How a small helical binder meets a Methanobacterium nuclease-related protein

The target is a nuclease-related domain-containing protein from Methanobacterium, a genus of methane-producing archaea, and the sequence used here may be just one domain of it. The binder is a minibinder, a chain of 74 residues. Everything said below about structure or binding is computed; none of it has been measured in a laboratory.

The target's sequence: MYNDVNLPGKRGNIDHVVIGPTGIYVIETKNYSGSYRIKGNEWLYHKHGKYKKLKNNPGTQVRRNTVHLINFLNEKGISTKNTWITSLVAFICPDFKVLQTPQTYKVLLPQTVTDYILKGKKEANMNLLGRAALELEPNCVELTFVK

The site on the target runs along a helical stretch from Met126 to Glu137, continues through a loop containing Pro138, Cys140 and Val141, and takes in the strand residues Ile19, Glu142, Leu143 and Phe145. It is a mixed surface. Met126, Leu129, Leu134 and Phe145 offer nonpolar patches, while Glu135, Glu137 and Glu142 bring negative charge.

The starting binder's sequence: QRLSPEELAAEVLRRALRLLARAEETGDEEPIREARRILREFARRAPDTPERQEAAFEVIAFFIRERRRRRRRQ

Predicted complex (target, then binder):
């Protein structure tokens, strides 16, 4: 797992990227206080007795980071067409509920992320995963664990 | 003379690790860049079977892990 990934020419960090036998996972971790409801790609937060739409929610952030990763890999000559790339939000919040599952990412409790990754389908083309790992390694602050 | 896929993978890894050791000894990053070039070329020419592709992935993963382990000891 690569932590605090800083891609050239991109704004902001990617919290975590995991590359393993089941593909590539882009992970945004958020710890919010208060009450949240997730409705498809919209996040709603409770304020003064009503729910308001959260601008620039964690789902939008993780999808933007996933696109940046895809662009970075393509710039390095690594095609992502046949590579499973999954966007995850690891969410810590005292009161939240997913009312409708997001279309383009998954919201998980942090303690379930590893199991979710390990249960994924094994990629047919491990070669591209190795090449992706090689290009990401110099852009990370901290290394993930073993294979 | 043709090396088996395992023999080729071992040779590639040995070359990459030798360069990693050289970078650690000298403090120079150029040997690490060269090791990456060697590993990129090896991955680009990866064998045509799933087992051999997995072996190439494991060679790269081992190199990355070893490089990071040595950096932490500094």
């Amino acid at each position: 797992m690569y932590n605090d990934v800083n891609l050239p020419g991109k704004r902001g960090n990617i919290d975590h990227v995991v590359i393993g036998p089941t593909g590539i996972y882009v992970i945004e971790t958020k710890n919010y206080s208060g009450s949240y409801r997730i409705k498809g790609n919209e996040w709603l937060y409770h304020k003064h007795g009503k729910y308001k739409k959260l601008k620039n929610n964690p789902g939008t952030q993780v999808r933007r980071n996933t696109v940046h990763l895809i662009n970075f890999l393509n710039e390095k000559g690594i095609s992502t067409k046949n590579t499973w790339i999954t966007s995850l939000v690891a969410f810590i919040c005292p009161d939240f509920k997913v009312l409708q599952t997001p279309q383009t990412y998954k919201v998980l409790l942090p303690q379930t992320v590893t199991d979710y990754i390990l249960k994924g389908k094994k990629e047919a083309n491990m070669n591209l995963l190795g090449r992706a790992a090689l290009e990401l390694e110099p852009n990370c602050v901290e290394l993930t664990f073993v294979k | 003379q043709r090396l088996s896929p395992e023999e080729l993978a071992a040779e590639v890894l040995r070359r990459a690790l030798r360069l990693l050791a050289r970078a650690e000894e000298t403090g120079d990053e150029e040997p690490i860049r060269e090791a990456r070039r060697i590993l990129r070329e090896f991955a680009r020419r990866a064998p045509d079977t799933p087992e051999r592709q997995e072996a190439a992935f494991e060679v790269i993963a081992f190199f990355i892990r070893e490089r990071r382990r040595r950096r932490r000891r500094q």

This binder meets the site with its helices 2 and 3. On helix 2, Arg36 forms a salt bridge with the target's Glu137, Leu39 rests on Leu134, Arg40 pairs with Glu135, and the backbone of Ala43 hydrogen-bonds to Asn127. On helix 3, Phe57, Ile60 and Ile64 cover nonpolar parts of the target, Glu54 pairs with Lys122, and Arg67 and Arg68 both reach Glu137. Each mutant below is compared with the current lead, the best design found up to that point.

The first mutant changes the aromatic residue on helix 3. In the starting design, Phe57 lies against the target's Gly20, Met126, Leu129 and Gly130. Verdict on F57G? Detrimental, by prediction, so the starting design stays the current lead. The model finds no trustworthy placement for this mutant, so there are no new contacts to read. Glycine has no side chain, and the likely reason is that nothing replaces the large nonpolar surface of phenylalanine.

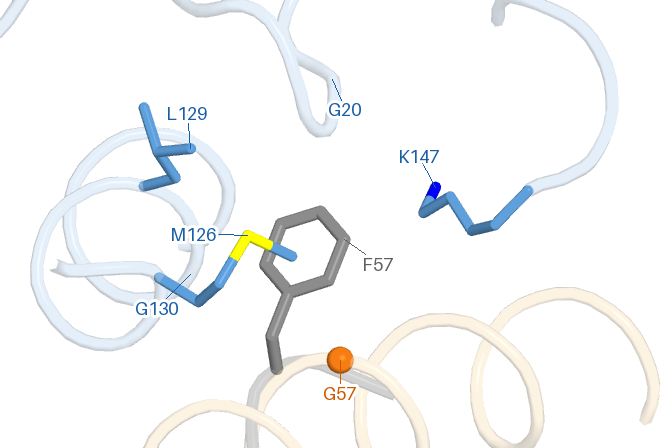
Close-up of F57G laid onto the earlier pose, with the old side chain in gray, the new residue in orange, and the target's Gly20, Met126, Leu129, Gly130 and Lys147 in blue. Only one of the repeated predictions is pictured each time, with dashes for its possible hydrogen bonds; the text follows the consensus of the predictions, so the two can differ.

One helical turn earlier sits Glu54, which forms a salt bridge with the target's Lys122 and also lies against Met126. If you tried E54A in the binder, what outcome for binding would you anticipate? A large improvement, according to the model, and this mutant becomes the current lead. Ala54 makes only slight contact with Met126. Elsewhere, the binder's Pro47 now meets Asn127, and Ile64 trades Leu134 for Leu143. Perhaps a charged group beside nonpolar Met126 costs more than its salt bridge returns, but the contacts do not prove it.

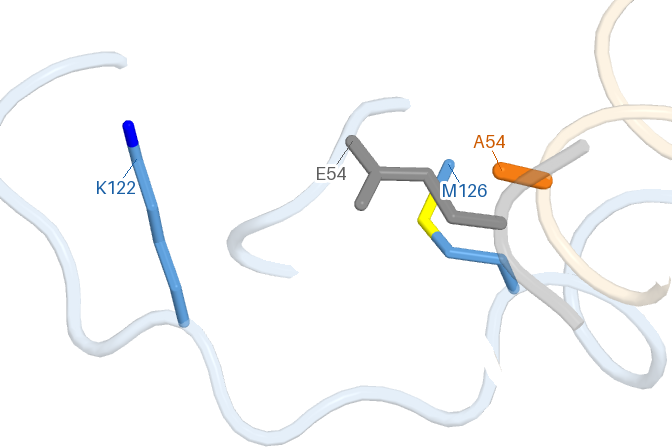
Close-up of E54A with the target's Lys122 and Met126.

Two substitutions on helix 3 come next. Glu58 has no steady contact with the target, whereas Arg67 forms a salt bridge with Glu137. How would you describe the impact of E58D/R67L on binding? Positive, most likely: the predicted gain is clear, and the pair is carried forward. Asp58 now forms a salt bridge with the target's Lys147, a natural match of opposite charges, while Leu67 only grazes Glu137. The two changes were made together, so the gain cannot be assigned to either one.

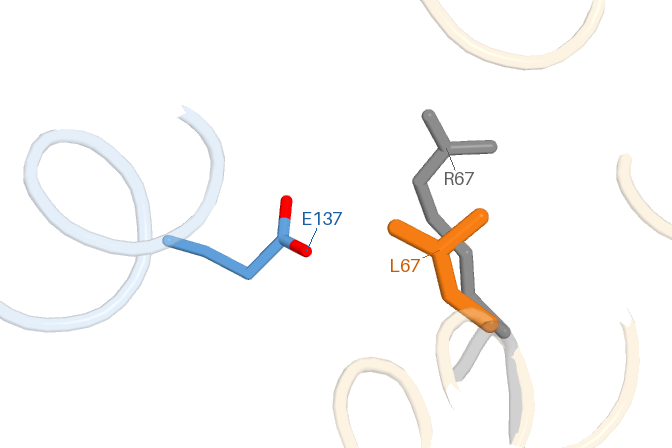
Close-up of R67L with the target's Glu137.

The next mutant spreads three substitutions over three helices. Arg22 on helix 1 has no steady contact, Arg40 on helix 2 pairs with the target's Glu135, and Gln53 on helix 3 lies against Asn127. If R22L/R40E/Q53G were the only difference from the current lead, would binding remain the same? Yes, the model expects it to stay about the same, and the lead does not change. Glu40 finds a new partner in the target's Arg131, Gly53 keeps slight contact with Met126 and Asn127, and Ile64 regains Leu134. One salt bridge standing in for another may help explain the even result.

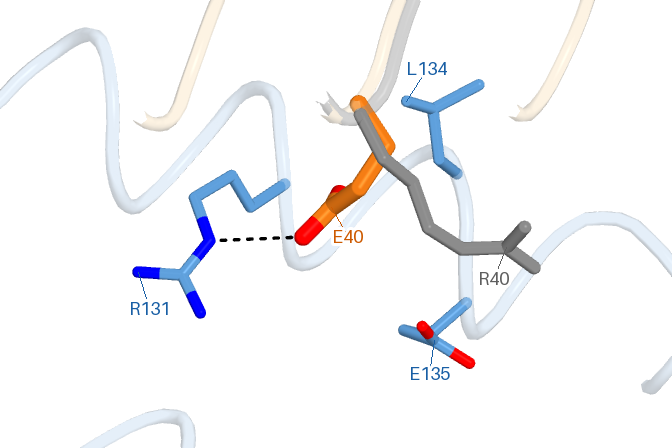
Close-up of R40E with the target's Arg131, Leu134 and Glu135.

Now consider the far end of helix 3. Ala61 rests on the target's Phe145. Arg68 does more: its side chain hydrogen-bonds to the backbone of Glu137, Cys140 and Val141, and it forms a salt bridge with Glu137. We would like to know, if possible, whether the A61N/R68L variant should be considered a downgrade from the current lead. Yes, a severe one by prediction, and the lead stands. No reliable pose emerges. Leucine has neither the charge nor the polar groups to do arginine's work, which probably matters, though A61N may share the blame.

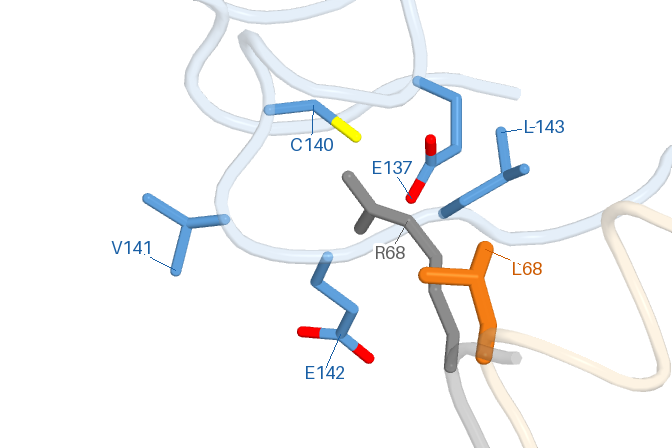
Close-up of R68L with the target's Glu137, Cys140, Val141, Glu142 and Leu143.

Another triple mutant returns to Arg40, with its salt bridge to the target's Glu135, and also alters Leu67 and Arg71, which both touch Glu137 only lightly. Verdict on R40F/L67A/R71M? Detrimental, and heavily so in the model; the lead is kept. Again the mutant has no dependable pose. Phenylalanine cannot form a salt bridge, which may contribute, but three simultaneous changes leave the cause open.

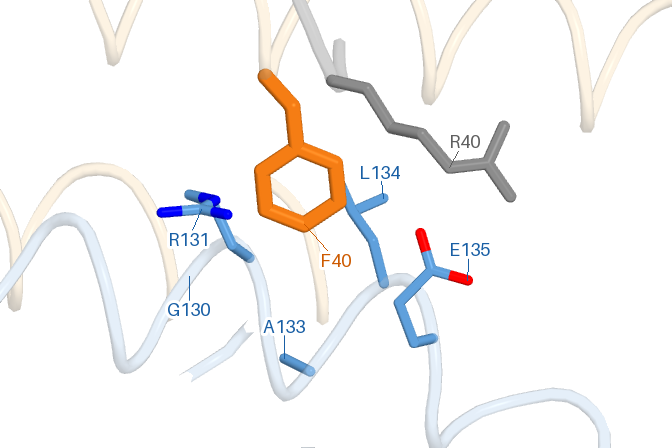
Close-up of R40F laid onto the earlier pose, with the target's Gly130, Arg131, Ala133, Leu134 and Glu135.

Back to Phe57, which in the current lead touches five target residues: Ile19, Met126, Leu129, Gly130 and Phe145. If you tried F57V in the binder, what outcome for binding would you anticipate? A steep decline, the model predicts, so the lead is unchanged. Val57 holds on to Met126 alone. Valine is nonpolar too, so size is the likely issue: it is too small to cover what phenylalanine covers.

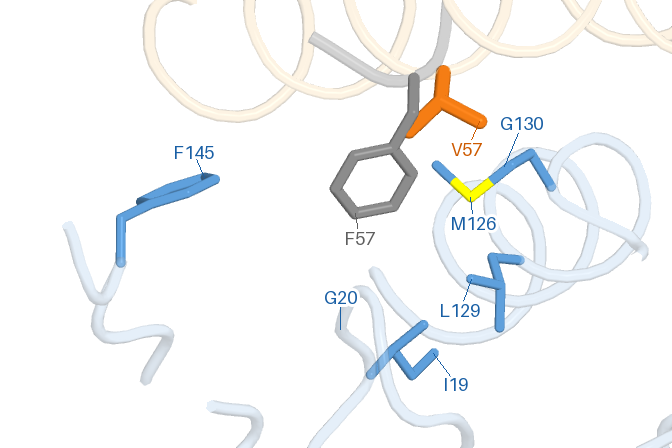
Close-up of F57V with the target's Ile19, Gly20, Met126, Leu129, Gly130 and Phe145.

Would a somewhat larger aliphatic side chain do at position 57? This mutant tries isoleucine there and also changes Ala54, which lightly touches the target's Met126. How would you describe the impact of A54N/F57I on binding? Negative, most likely, with a large predicted loss, and the lead remains. The model offers no pose to trust. Isoleucine is still smaller than phenylalanine and lacks its aromatic ring, which fits the earlier results at this position, but the polar Asn54 could also be at fault.

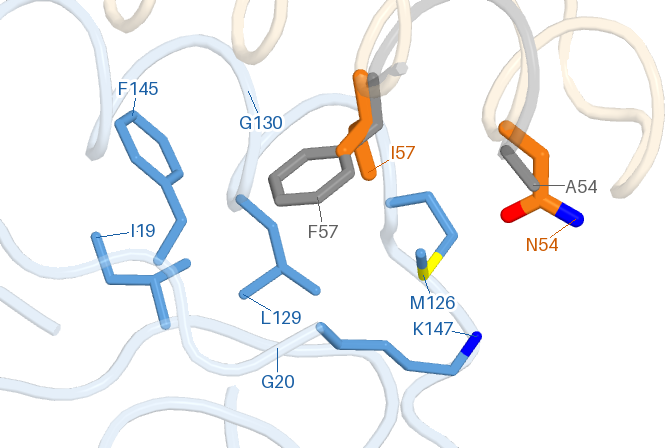
Close-up of F57I and A54N with the target's Ile19, Gly20, Met126, Leu129, Gly130, Phe145 and Lys147.

The next pair revisits Gln53, which lies against the target's Asn127, and Arg68, with its hydrogen bonds to the loop backbone and its salt bridge to Glu137. If Q53G/R68N were the only difference from the current lead, would binding remain the same? No, it would decrease by prediction, and the lead holds. Asn68 only brushes Glu137 and Leu143. Leu67 and Arg71 of the binder both move onto Glu137, Arg71 with a salt bridge, yet this does not restore the loss. Asparagine is shorter than arginine and uncharged, a probable handicap, although Q53G changed as well.

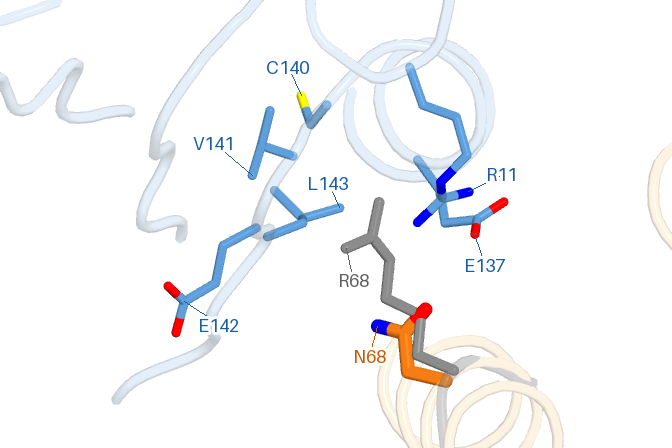
Close-up of R68N with the target's Arg11, Glu137, Cys140, Val141, Glu142 and Leu143.

Three positions change in the following mutant: Leu39, which rests on the target's Leu134; Ala54, lightly touching Met126; and Leu67, lightly touching Glu137. We would like to know, if possible, whether the L39I/A54L/L67Y variant should be considered a downgrade from the current lead. Yes, a large one in the model's view, and it is set aside. Ile39 still covers Leu134, Tyr67 gains firmer contact with Glu137, and Phe63 and Ile64 reach Leu134. But Phe57 loses Ile19 and Phe145, and Ala61 loses Phe145. Those losses may account for the drop; which substitution causes them is unclear.

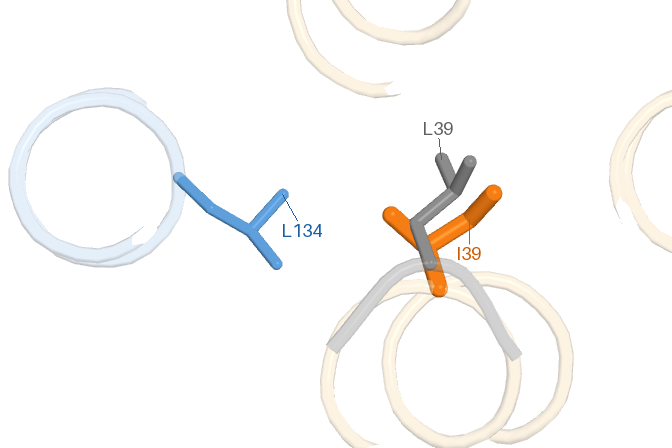
Close-up of L39I with the target's Leu134.

Ala56, on helix 3, makes only slight contact with the target's Asn127. Verdict on A56F? Neutral, as far as the prediction can tell, so the lead stays. Phe56 now lies against Asn127, Gly130 and Arg131. The larger side chain brings more contact without a predicted benefit, perhaps because much of what it touches is polar.

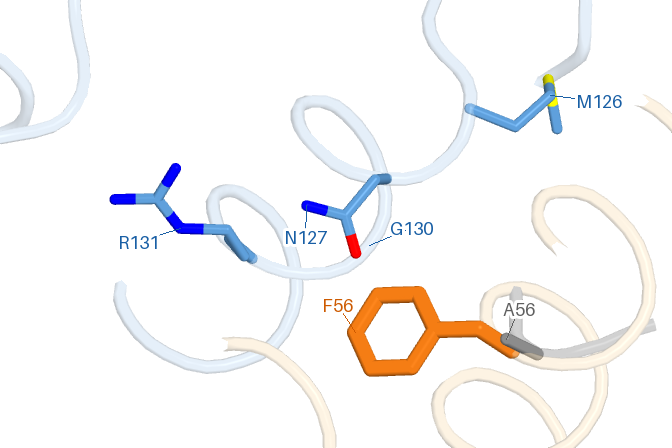
Close-up of A56F with the target's Met126, Asn127, Gly130 and Arg131.

Another triple mutant involves Pro47, in the loop before helix 3 and barely in reach of the target's Asn127; Gln53, lying against the same Asn127; and Ala61, resting on Phe145. If you tried P47A/Q53G/A61E in the binder, what outcome for binding would you anticipate? An improvement, the model says, and this mutant becomes the current lead. Ala47 touches Asn127 as faintly as proline did, Gly53 makes slight contact with Met126 and Asn127, and Glu61 still rests on Phe145. Ala54 now sits more firmly on Met126. These small shifts do not really explain the gain, and it cannot be divided among the three.

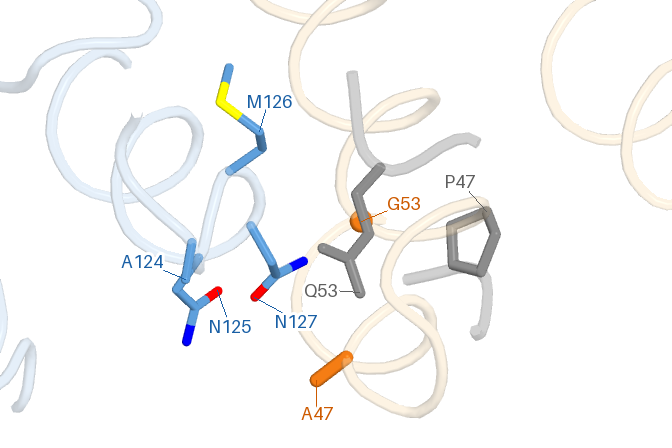
Close-up of Q53G and P47A with the target's Ala124, Asn125, Met126 and Asn127.

In the middle of helix 3, Ile60 lies against the target's Gly130 and Leu134. How would you describe the impact of I60M on binding? Negative, most likely, with a plain predicted loss, and the lead is kept. Met60 touches the same two residues, and Leu67 even gains contact with Glu137. Both side chains are nonpolar, so the contacts leave this result unexplained.

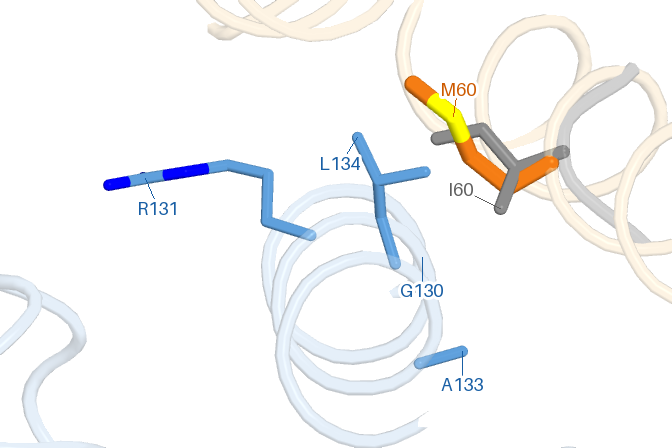
Close-up of I60M with the target's Gly130, Arg131, Ala133 and Leu134.

Arg65 lies against the target's Phe145, and its side chain hydrogen-bonds to that residue's backbone. If R65Q were the only difference from the current lead, would binding remain the same? Yes, it would remain about the same by prediction, and the lead does not change. Gln65 still covers Phe145 but no longer makes the hydrogen bond, which suggests that this bond adds little here.

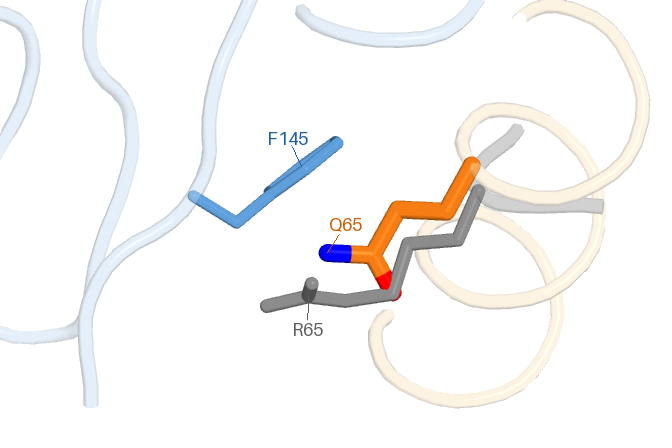
Close-up of R65Q with the target's Phe145.

Two arginines change at once in the next mutant. Arg36 forms a salt bridge with the target's Glu137, lies against Pro138, and uses its side chain to hydrogen-bond to the backbone of Leu134. Arg68 has the loop contacts already described. We would like to know, if possible, whether the R36D/R68N variant should be considered a downgrade from the current lead. Yes, a large one, the model predicts, and the lead stands. The whole pose shifts: Asp36 only skims Leu134, Asn68 hydrogen-bonds to the backbone of Leu143, and Ala43 loses Arg131. Aspartate is negative like Glu137, so repulsion is a plausible part of the story, but the pair does not separate the two effects.

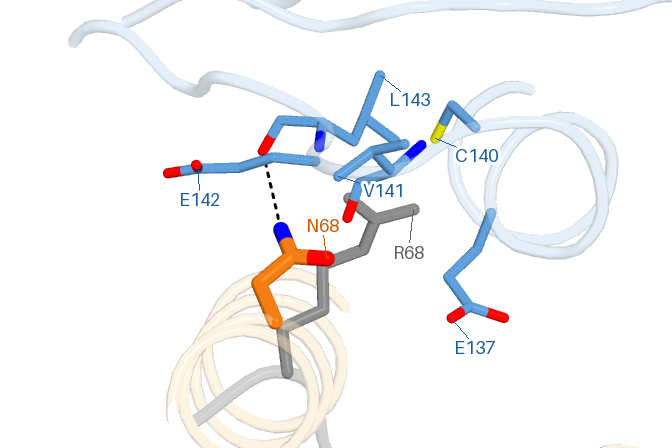
Close-up of R68N with the target's Glu137, Cys140, Val141, Glu142 and Leu143.

The next pair alters the size of two nonpolar side chains. Ala43 lies against the target's Arg131 while its backbone hydrogen-bonds to Asn127, and Ile64 covers Ala133, Glu137, Leu143 and Phe145. Verdict on A43L/I64V? Neutral, in the model's estimate, so the lead stays. Leu43 keeps the backbone hydrogen bond and spreads over Gly130, Arg131 and Leu134. Val64 keeps only Glu137 and Phe145, though Ile60 picks up Ala133 and Leu67 meets Glu137. Size added at one position and removed at the other may roughly cancel.

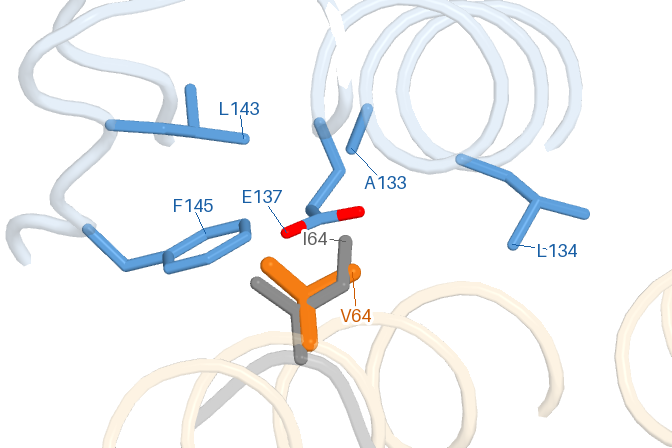
Close-up of I64V with the target's Ala133, Leu134, Glu137, Leu143 and Phe145.

Here Arg36 changes alone, giving up its salt bridge to the target's Glu137, its hydrogen bond to the Leu134 backbone and its contact with Pro138. If you tried R36A in the binder, what outcome for binding would you anticipate? A marked decline, by prediction, and the lead remains. Ala36 barely reaches Leu134. Arg71 forms a salt bridge with Glu137, but Ala54 loses Met126 and Arg68 no longer lies against Glu137. Alanine has no charge and little size, so it probably cannot do what arginine does here, and Arg71 does not make up for it.

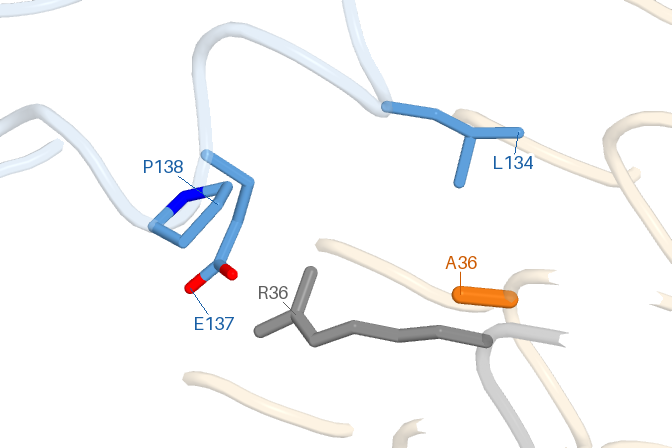
Close-up of R36A with the target's Leu134, Glu137 and Pro138.

Leu39, on helix 2, rests on the target's Leu134. How would you describe the impact of L39W on binding? Negative, most likely, and strongly so in the model; the lead is retained. No confident placement is found. Tryptophan is much bulkier than leucine, and the probable reason is that it does not fit in the space available.

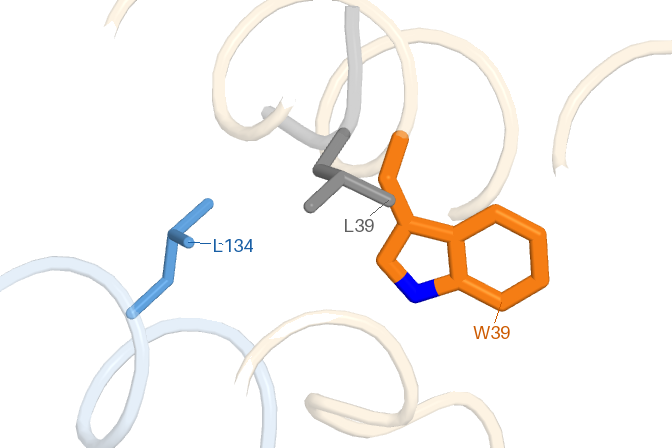
Close-up of L39W laid onto the earlier pose, with the target's Leu134.

One more pair tests Phe57, with its five target contacts, alongside Leu67, which grazes Glu137. If F57Y/L67K were the only difference from the current lead, would binding remain the same? No, it would decrease, the model predicts, so the lead is not replaced. Tyr57 keeps four of the five contacts but loses Ile19. Lys67 forms a salt bridge with Glu137, Arg72 forms one with Glu142, and Arg36 reaches Leu134, while Ile64 loses Leu143. Tyrosine's polar hydroxyl may be unwelcome in a nonpolar patch, though L67K could also contribute.

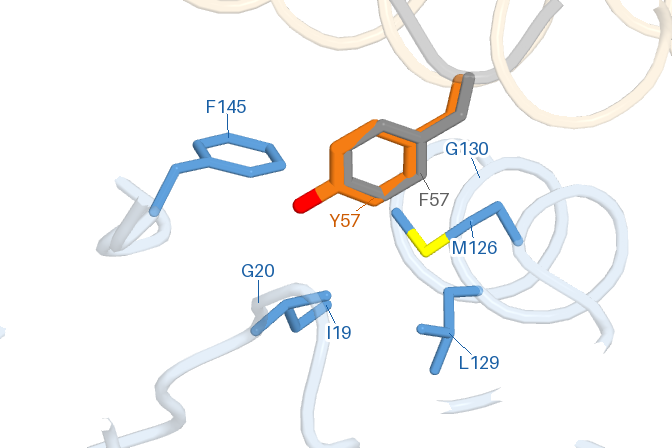
Close-up of F57Y with the target's Ile19, Gly20, Met126, Leu129, Gly130 and Phe145.

The best design overall is therefore the P47A/Q53G/A61E mutant, which also carries E54A, E58D and R67L from earlier. It is predicted to bind far better than the starting design, and the model is confident of its interface.

The best design's sequence: QRLSPEELAAEVLRRALRLLARAEETGDEEPIREARRILREFARRAADTPERGAAAFDVIEFFIRELRRRRRRQ

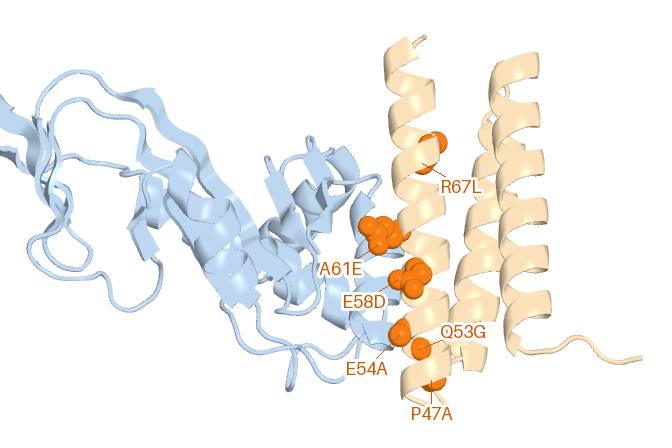
The whole complex, with the target in pale blue, the binder in pale orange, and the side chains that differ from the starting design as orange spheres.

What, then, does this target want from a binder? The predictions favor a large aromatic side chain at position 57, set against the target's Ile19, Met126, Leu129, Gly130 and Phe145. Phenylalanine is the best residue tried: glycine and valine each lose on their own, and isoleucine and tyrosine lose in company. Around it, medium-sized nonpolar side chains do well. Leu39 should not become tryptophan, and Ile60 is preferred to methionine, while Ile64 seems to accept valine, at least alongside A43L.

The second need is positive charge near the target's Glu137. Arg36 is the clearest case, since alanine alone costs a great deal. Arg68 looks important too, because every mutant that loses it does worse, but it never changes alone. More charge is not automatically better: Arg67 gives way to leucine in an improving pair, and a lysine there appears in a losing one. At position 40, an acid is tolerated within a neutral triple mutant, as it can pair with the target's Arg131.

Position 54 favors small, uncharged alanine over glutamate; asparagine and leucine appear there only in losing combinations. Positions 56 and 65 look forgiving, since A56F and R65Q each change little. Q53G appears in neutral, losing and winning mutants, so its own effect stays unknown, as do the separate shares of P47A, A61E and E58D. In short, the predictions favor keeping Phe57, Arg36 and Arg68, keeping the nonpolar residues around them close to their present size, and not expecting extra contacts or salt bridges to help by themselves.